Design review of an antibody Fv against a Bacillota REP-associated tyrosine transposase

The binder covered a largely helical surface of this REP-associated tyrosine transposase, where aromatic and basic side chains lay beside an adjoining loop.

Target sequence: MPREARKKSKTGIYHIIWRGANRQEIFHDNEDWTKFLEILKKYKKNCELIIYAWCLMSNHVHLLIKEGNENISATMKRIGVSYVGYYNWKYRTTGHLFQDRFKSEGIENRKYFLTVVRYIHQNPVKAGMVNQPAEWRWSSYRGY

Starting Fv: VH: QVQLQQSGPGLVKPSGTLSLTCAVSGASVISGAYLSWVRQSPGRGLEWIGGIHYRGRTNYSPSLKSRVTMSVDQPKNQFSLHLTSVTAADTAVYYCARSDPPRDYWGQGTLVTVSS VL: DIQLTQSPSSLSVSVGDRVTITCRASQAINNSLAWYQQKPGKAPKLLLYAFLFLSSGVPSRFSGSGSGTDFTLTISSLQPEDFATYYCQHYGRVSFFGGGTKVEIK

In silico complex, binder last:
């Protein structure tokens, strides 16, 4: 069966989950988390993204973003290529770092948007990494 | 500032063992960086000898694998190179290196001469 | 084993010139290519990793391009401090360097 094309959001707003291949860790130290955020900042500027919420877990990322001047798949590919280039140079690895496709869901109403914001920020607590969202440095929660 | 300071003898007899040590300051030797040894001889250019990553595997150049070992001394914050059964072809400047993206750090280099 | 062939082996150029150095791999490599600069008596310095990303502090006149087996380092306007030898490297579980390209003052 061929894979279905991504469902396009009418608002251009997506909740994105992107995991390490075979559930592998994609962040090992503070430099790795910091580097991914630097890459996000670069493409926010260059692609005119709006980033509403984010959370970087050890083996996956959650993003709530509005696509900018290109479709979301193209922007995510640029982010992935940049981070994988950094990661493979640092760790001298050769396999796929991320799963081939990120999961995405279009966000079409305000109530659901706010539900997703809360979901993203609660991830570190649900994963047992911290007791409260504010304890996790690698999310947008502290800016709220 | 991260700095790498190399030490070890600059003269080794044929069939002996070349041993070099790289002391790391300003960062932990086990902090998730990539640690490597590279050598350079006249006419052969740069040659990667091997590398260690704390969370990864140790790997060596296929051409040197049977004669080379690398090790990490965590208490001393050092890493070392050992190359056995040396010949004149092993005469080179040896560099230790630490890759901490977006930067790299290198030792100053040690000329090791293999001579009777 | 992967062999990297650099061209040219040396260049005589003037300040302000556009410099292009190529690195050809004996088989396709997956973007894991770095460029280094080395001055006499000094250790190599990383310029680019993943063929196109600048290392910290490297001036923007340096750029990389390429794919598959063919990769290029470009210096858009050579500066006096850019006279050096340049090496490409394929990196992964094992690593290989190119033979180097010496960039000399004309």
């Amino acid at each position: 069966m061929p894979r279905e094309a991504r469902k396009k959001s009418k608002t251009g707003i997506y909740h994105i989950i992107w995991r390490g291949a075979n559930r592998q860790e994609i962040f090992h130290d503070n430099e790795d988390w910091t580097k991914f955020l630097e890459i996000l900042k670069k493409y926010k500027k260059n692609c005119e993204l709006i980033i509403y919420a984010w959370c970087l877990m050890s083996n996956h990322v959650h993003l709530l973003i509005k696509e900018g001047n290109e479709n979301i798949s193209a922007t995510m590919k640029r982010i992935g290529v940049s981070y994988v280039g950094y990661y493979n140079w640092k760790y001298r690895t050769t396999g796929h770092l991320f799963q081939d496709r990120f999961k995405s869901e279009g966000i079409e109403n305000r109530k659901y948007f706010l539900t997703v914001v809360r979901y993203i920020h609660q991830n570190p607590v649900k994963a047992g990494m911290v007791n409260q969202p504010a304890e996790w440095r690698w999310s947008s929660y502290r800016g709220y | 500032q991260v700095q790498l300071q190399q030490s070890g003898p600059g003269l080794v007899k044929p069939s002996g063992t070349l041993s070099l040590t790289c002391a790391v300051s300003g960062a932990s030797v086990i902090s998730g960086a990539y640690l490597s040894w590279v050598r350079q001889s006249p006419g052969r250019g740069l040659e990667w000898i091997g590398g260690i990553h704390y969370r990864g595997r140790t790997n060596y150049s296929p051409s040197l694998k049977s004669r080379v070992t690398m090790s990490v001394d965590q208490p001393k914050n050092q890493f070392s190179l050992h190359l056995t059964s040396v010949t004149a072809a092993d005469t080179a400047v040896y560099y230790c290196a630490r890759s901490d993206p977006p930067r790299d750090y290198w030792g100053q280099g040690t000329l090791v001469t293999v001579s009777s | 084993d992967i062999q990297l062939t650099q061209s040219p082996s040396s260049l005589s150029v003037s300040v302000g010139d556009r410099v292009t150095i190529t690195c050809r791999a004996s088989q396709a490599i997956n973007n894991s290519l770095a460029w280094y600069q080395q001055k006499p008596g000094k250790a190599p310095k990383l310029l680019l990793y993943a063929f196109l990303f600048l290392s910290s502090g490297v001036p923007s006149r340096f750029s990389g391009s390429g794919s598959g087996t063919d990769f290029t380092l470009t210096i858009s306007s050579l500066q006096p401090e850019d006279f050096a030898t340049y090496y490409c490297q394929h990196y992964g579980r094992v690593s290989f360097f190119g033979g180097g390209t010496k960039v000399e003052i004309k």

All structures and binding effects here were computed by a prediction model, not measured in a laboratory. HC and LC mark the binder's heavy and light chains, each numbered sequentially; unmarked residues belong to the target.

1. LC p.Ser55Gly changed a CDR-L2 serine with no steady target contact. The variant ranked worse, and the starting design remained the parent, the best design so far. Glycine made no contact either, while HC Arg55 lost its hydrogen bond to His28. Added backbone flexibility may have been responsible, though local contacts offered no explanation.

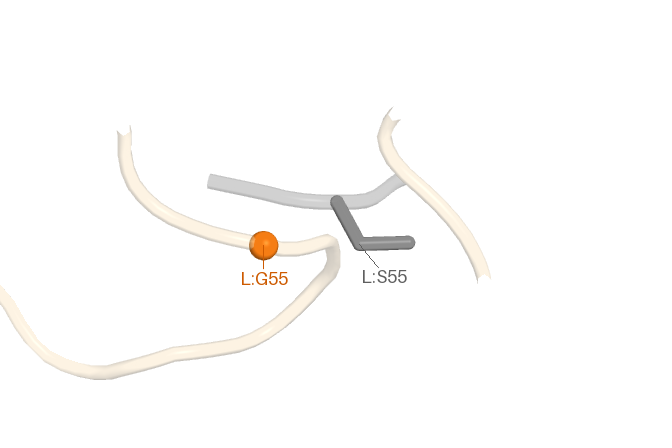
LC p.Ser55Gly is shown with old in gray and new in orange, with no target residue (otherwise blue) near enough to draw. These views use one predicted model apiece and draw its polar contacts as dashes; the description keeps to bonds found in a majority of the models.

2. LC p.Ser32Asn replaced a CDR-L1 serine that also lacked a steady partner. Predicted affinity increased, and the edit was kept. Asparagine hydrogen-bonded to the Thr93 backbone and rested against Thr94, although HC Arg55 lost its salt bridge to Glu25. The longer amide probably reached a loop that serine could not.

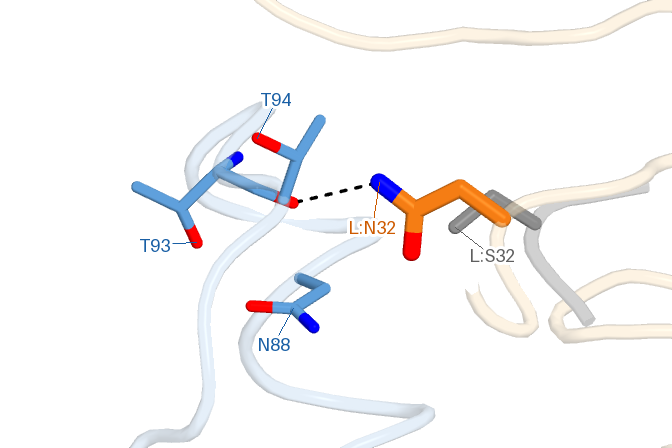
LC p.Ser32Asn is shown with Asn88, Thr93 and Thr94.

3. HC p.Arg55Gln + LC p.Asn32Gln + LC p.Ala34Val + LC p.Tyr91Thr altered residues that touched, respectively, His28, Thr93 and Thr94, Trp89, and both Trp89 and Arg92. The predicted loss was large, and the parent stayed. The Fv could not be placed reliably. Disturbed packing around Trp89 was plausible, but no single edit could be blamed.

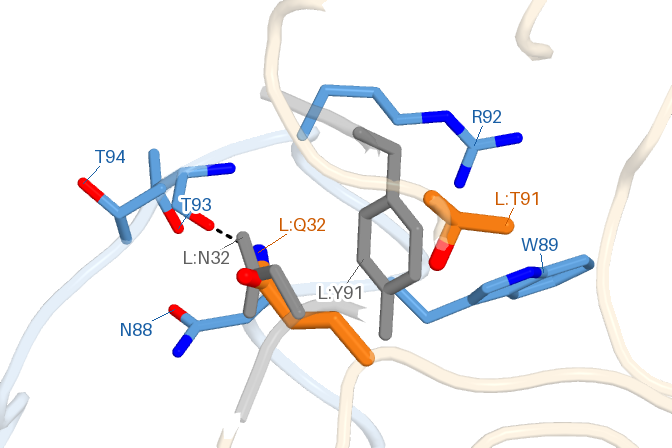
LC p.Asn32Gln + LC p.Tyr91Thr are shown with Asn88, Trp89, Arg92, Thr93 and Thr94.

4. HC p.Gly56Ser + LC p.Asn30Gln + LC p.Phe51Val + LC p.Arg93Thr spanned four CDRs. LC Asn30 had lain against Thr94 and hydrogen-bonded to its backbone, LC Arg93 had grazed Arg92, and the others had no steady contacts. The combination ranked better and became the parent. LC Gln30 now met Gly95 and bonded to its backbone, while contacts at the other three positions were unchanged. Glutamine's reach may have suited this loop, but its contribution was not isolated.

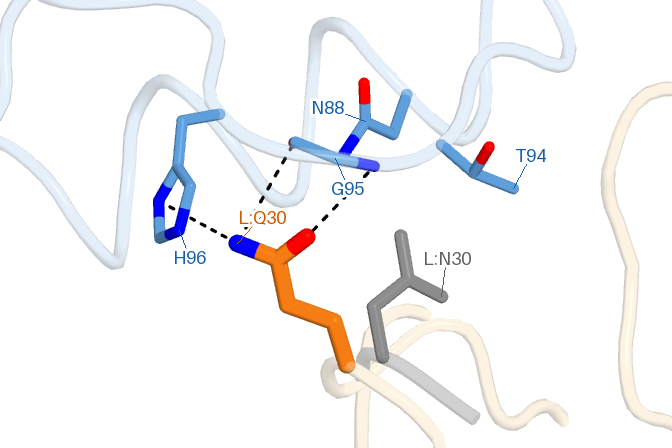
LC p.Asn30Gln is shown with Asn88, Thr94, Gly95 and His96.

5. LC p.Tyr91Asn replaced the CDR-L3 ring lying against Trp89 and Arg92. The variant was predicted to bind far worse and was dropped. No reliable binding geometry emerged, suggesting that a small amide could not replace the ring's broad packing surface.

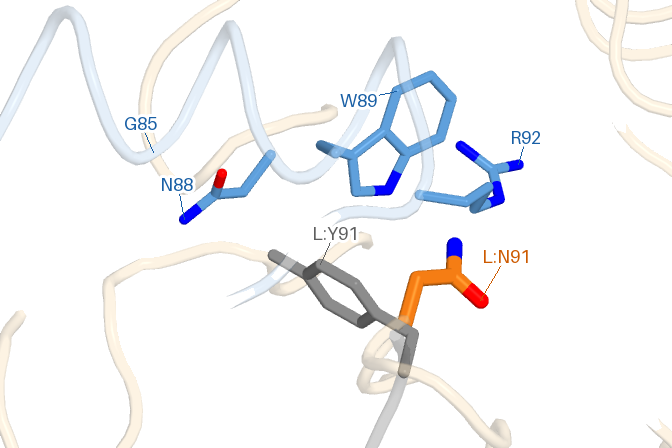
LC p.Tyr91Asn is shown with Gly85, Asn88, Trp89 and Arg92.

6. HC p.Tyr34Glu + LC p.Asn31Ile + LC p.Phe53Thr + LC p.Tyr91Ile changed residues that, in order, met Arg92, brushed Val81, covered Ser82, and lay against Trp89 and Arg92. Predicted affinity decreased sharply, leaving the parent in place. The complex could not be modelled with confidence. Removing three aromatic rings probably cost too much packing, though their separate effects were unknown.

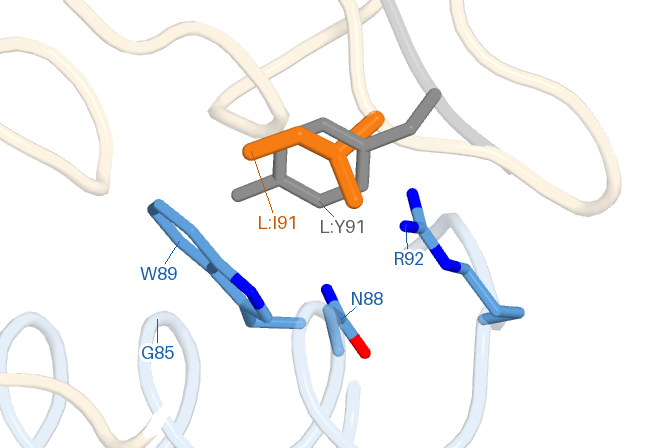
LC p.Tyr91Ile is shown with Gly85, Asn88, Trp89 and Arg92.

7. HC p.Ser99Asp put a charge in CDR-H3, where serine had only skimmed Trp89 and Arg92. The ranking was essentially unchanged, and the edit was not kept. Aspartate packed against Trp89 and formed a salt bridge with Arg92. The cost of stripping water from the carboxylate may have cancelled the benefit.

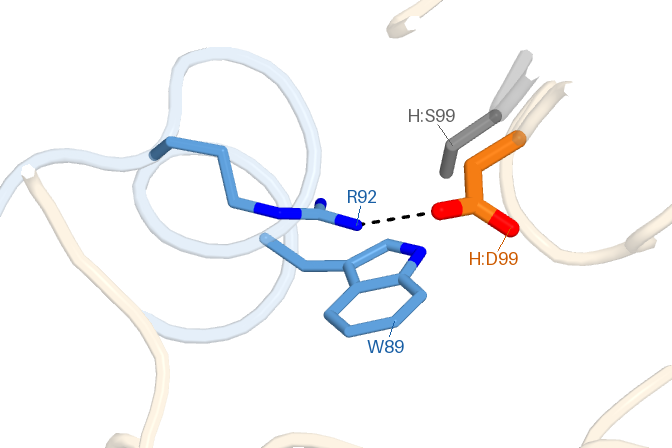
HC p.Ser99Asp is shown with Trp89 and Arg92.

8. HC p.Ser99Thr + LC p.Tyr91Val changed two neighbours of Trp89 and Arg92, the serine touching them lightly and the tyrosine closely. The pair ranked far worse and was discarded. Both new residues met Trp89, and valine also reached Arg92. LC Asn32 gained contacts with Asn88 and Trp89, and LC Tyr49 bonded to Lys35, but LC Phe53 left Ser82. The interface may have shifted unfavorably around the smaller valine, although this round did not separate the edits.

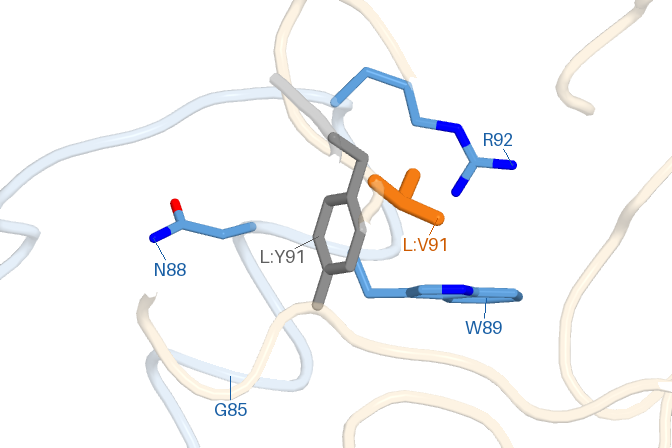
LC p.Tyr91Val is shown with Gly85, Asn88, Trp89 and Arg92.

9. HC p.Arg55His + HC p.Pro101Met + LC p.Tyr49Asn + LC p.Tyr91Ile ranged across the site. HC Arg55 had touched His28 and the target's Tyr91, while the other three surrounded Trp89, with HC Pro101 also meeting Tyr86 and Lys90. A large predicted loss left the parent standing. No dependable pose was found, perhaps because several walls around Trp89 changed together.

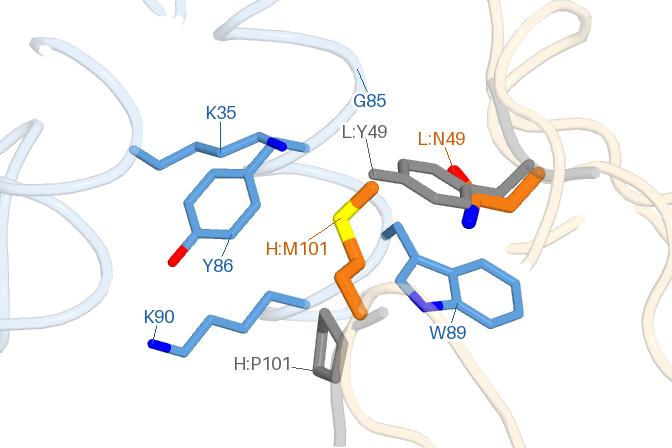
HC p.Pro101Met + LC p.Tyr49Asn are shown with Lys35, Gly85, Tyr86, Trp89 and Lys90.

10. LC p.Gly92Ile added a branched side chain where a CDR-L3 glycine had grazed Arg92 and Thr94. The modelled interface deteriorated greatly, and glycine was retained. Isoleucine contacted Asn88, Arg92, Thr93 and Thr94, and HC Arg55 regained its salt bridge to Glu25, but LC Gln30 lost its packing against Gly95. Despite the added contacts, hydrophobic bulk probably crowded this polar loop.

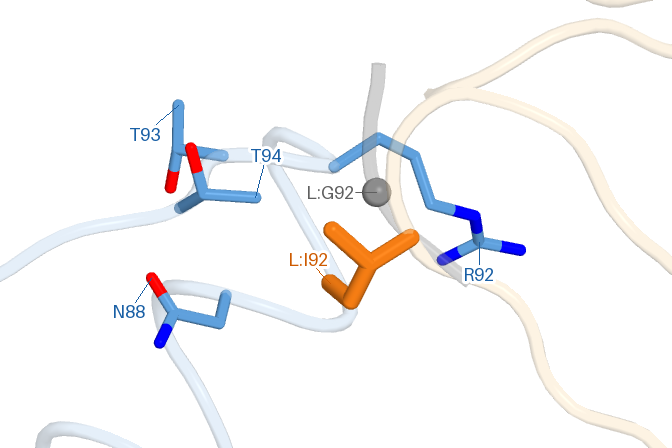
LC p.Gly92Ile is shown with Asn88, Arg92, Thr93 and Thr94.

11. LC p.Tyr91His exchanged the ring against Trp89 and Arg92 for another aromatic. It was predicted to bind far worse, so tyrosine stayed. Histidine kept both partners, and the contacts alone did not explain the loss. Its smaller, more polar ring may have filled the space less well.

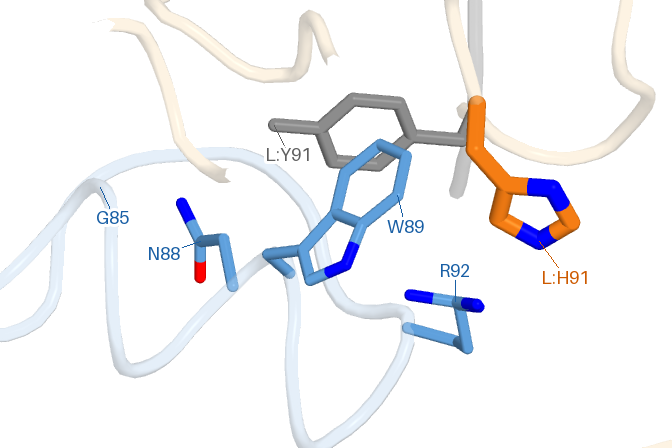
LC p.Tyr91His is shown with Gly85, Asn88, Trp89 and Arg92.

12. LC p.Thr93Ser removed a methyl group from a CDR-L3 residue in marginal contact with Arg92. Predicted affinity held about level, and the parent was retained. Serine formed a backbone-to-backbone hydrogen bond with Arg92. Such a bond needs no particular side chain, which may explain the tolerance.

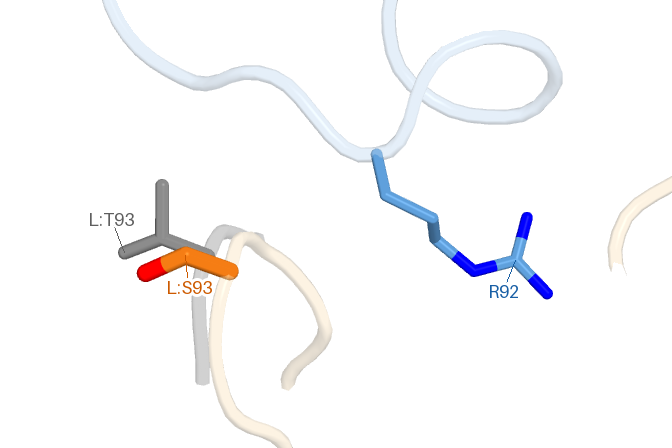
LC p.Thr93Ser is shown with Arg92.

13. LC p.Ala50Leu enlarged the CDR-L2 residue seated on Gly85. It ranked far worse and was set aside. The model gave no trustworthy placement. Glycine lets a partner approach a helix closely, and there was probably room for a methyl group but not for leucine.

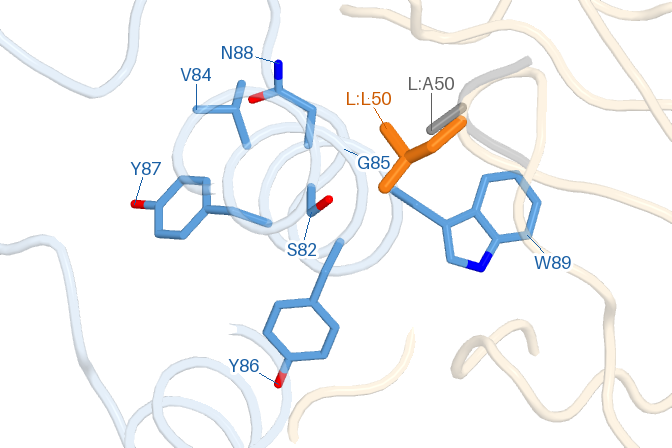
LC p.Ala50Leu is laid onto the parent's pose, with Ser82, Gly85, Tyr86 and Trp89 among the residues drawn.

14. LC p.Leu52Asp + LC p.Val94Leu changed CDR-L2 and CDR-L3 residues without steady target contacts. The result was a predicted gain, and both were kept. LC Asp52 formed a salt bridge with Lys42, while LC Leu94 remained unengaged. LC Asn31 settled against Val81, and LC Asn32 moved its hydrogen bond from Thr93 to Asn88. LC Gln30 and LC Tyr91 lost packing against Gly95 and Arg92, respectively. The new charge pair was the likeliest cause of the gain, but it was not tested alone.

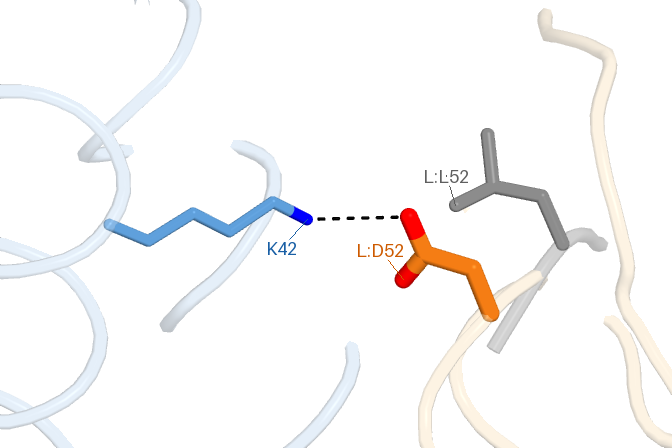
LC p.Leu52Asp is shown with Lys42.

The round 14 design was the best overall and ranked far better than the start, with a confidently predicted interface. It carried HC p.Gly56Ser + LC p.Asn30Gln + LC p.Ser32Asn + LC p.Phe51Val + LC p.Leu52Asp + LC p.Arg93Thr + LC p.Val94Leu.

Final Fv: VH: QVQLQQSGPGLVKPSGTLSLTCAVSGASVISGAYLSWVRQSPGRGLEWIGGIHYRSRTNYSPSLKSRVTMSVDQPKNQFSLHLTSVTAADTAVYYCARSDPPRDYWGQGTLVTVSS VL: DIQLTQSPSSLSVSVGDRVTITCRASQAIQNNLAWYQQKPGKAPKLLLYAVDFLSSGVPSRFSGSGSGTDFTLTISSLQPEDFATYYCQHYGTLSFFGGGTKVEIK

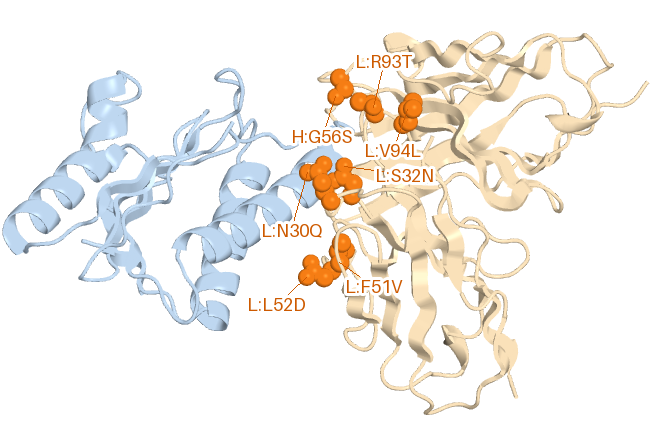
The final complex is shown with the target pale blue, the binder pale orange and side chains that differ from the start as orange spheres.

The predictions favored a binder that enclosed Trp89 with aromatic and nonpolar side chains: LC Tyr91, LC Tyr49, LC Leu46, LC Ala34 and HC Pro101. The evidence was strongest for LC Tyr91, since every variant lacking it ranked far worse. On the flanks, HC Tyr34 met Arg92, HC Arg55 bonded to His28, and LC Phe53 covered Lys35, Ile39 and Ser82.

Around that core, the predictions favored polar partners: asparagine at LC 32 near Asn88 and the following loop and, with support only from combined edits, glutamine at LC 30 for the Gly95 backbone and aspartate at LC 52 for Lys42. An extra salt bridge to Arg92 brought no predicted gain. The predictions argued against bulky replacements for LC Ala50 or LC Gly92, glycine at LC 55, and smaller substitutes for LC Tyr91.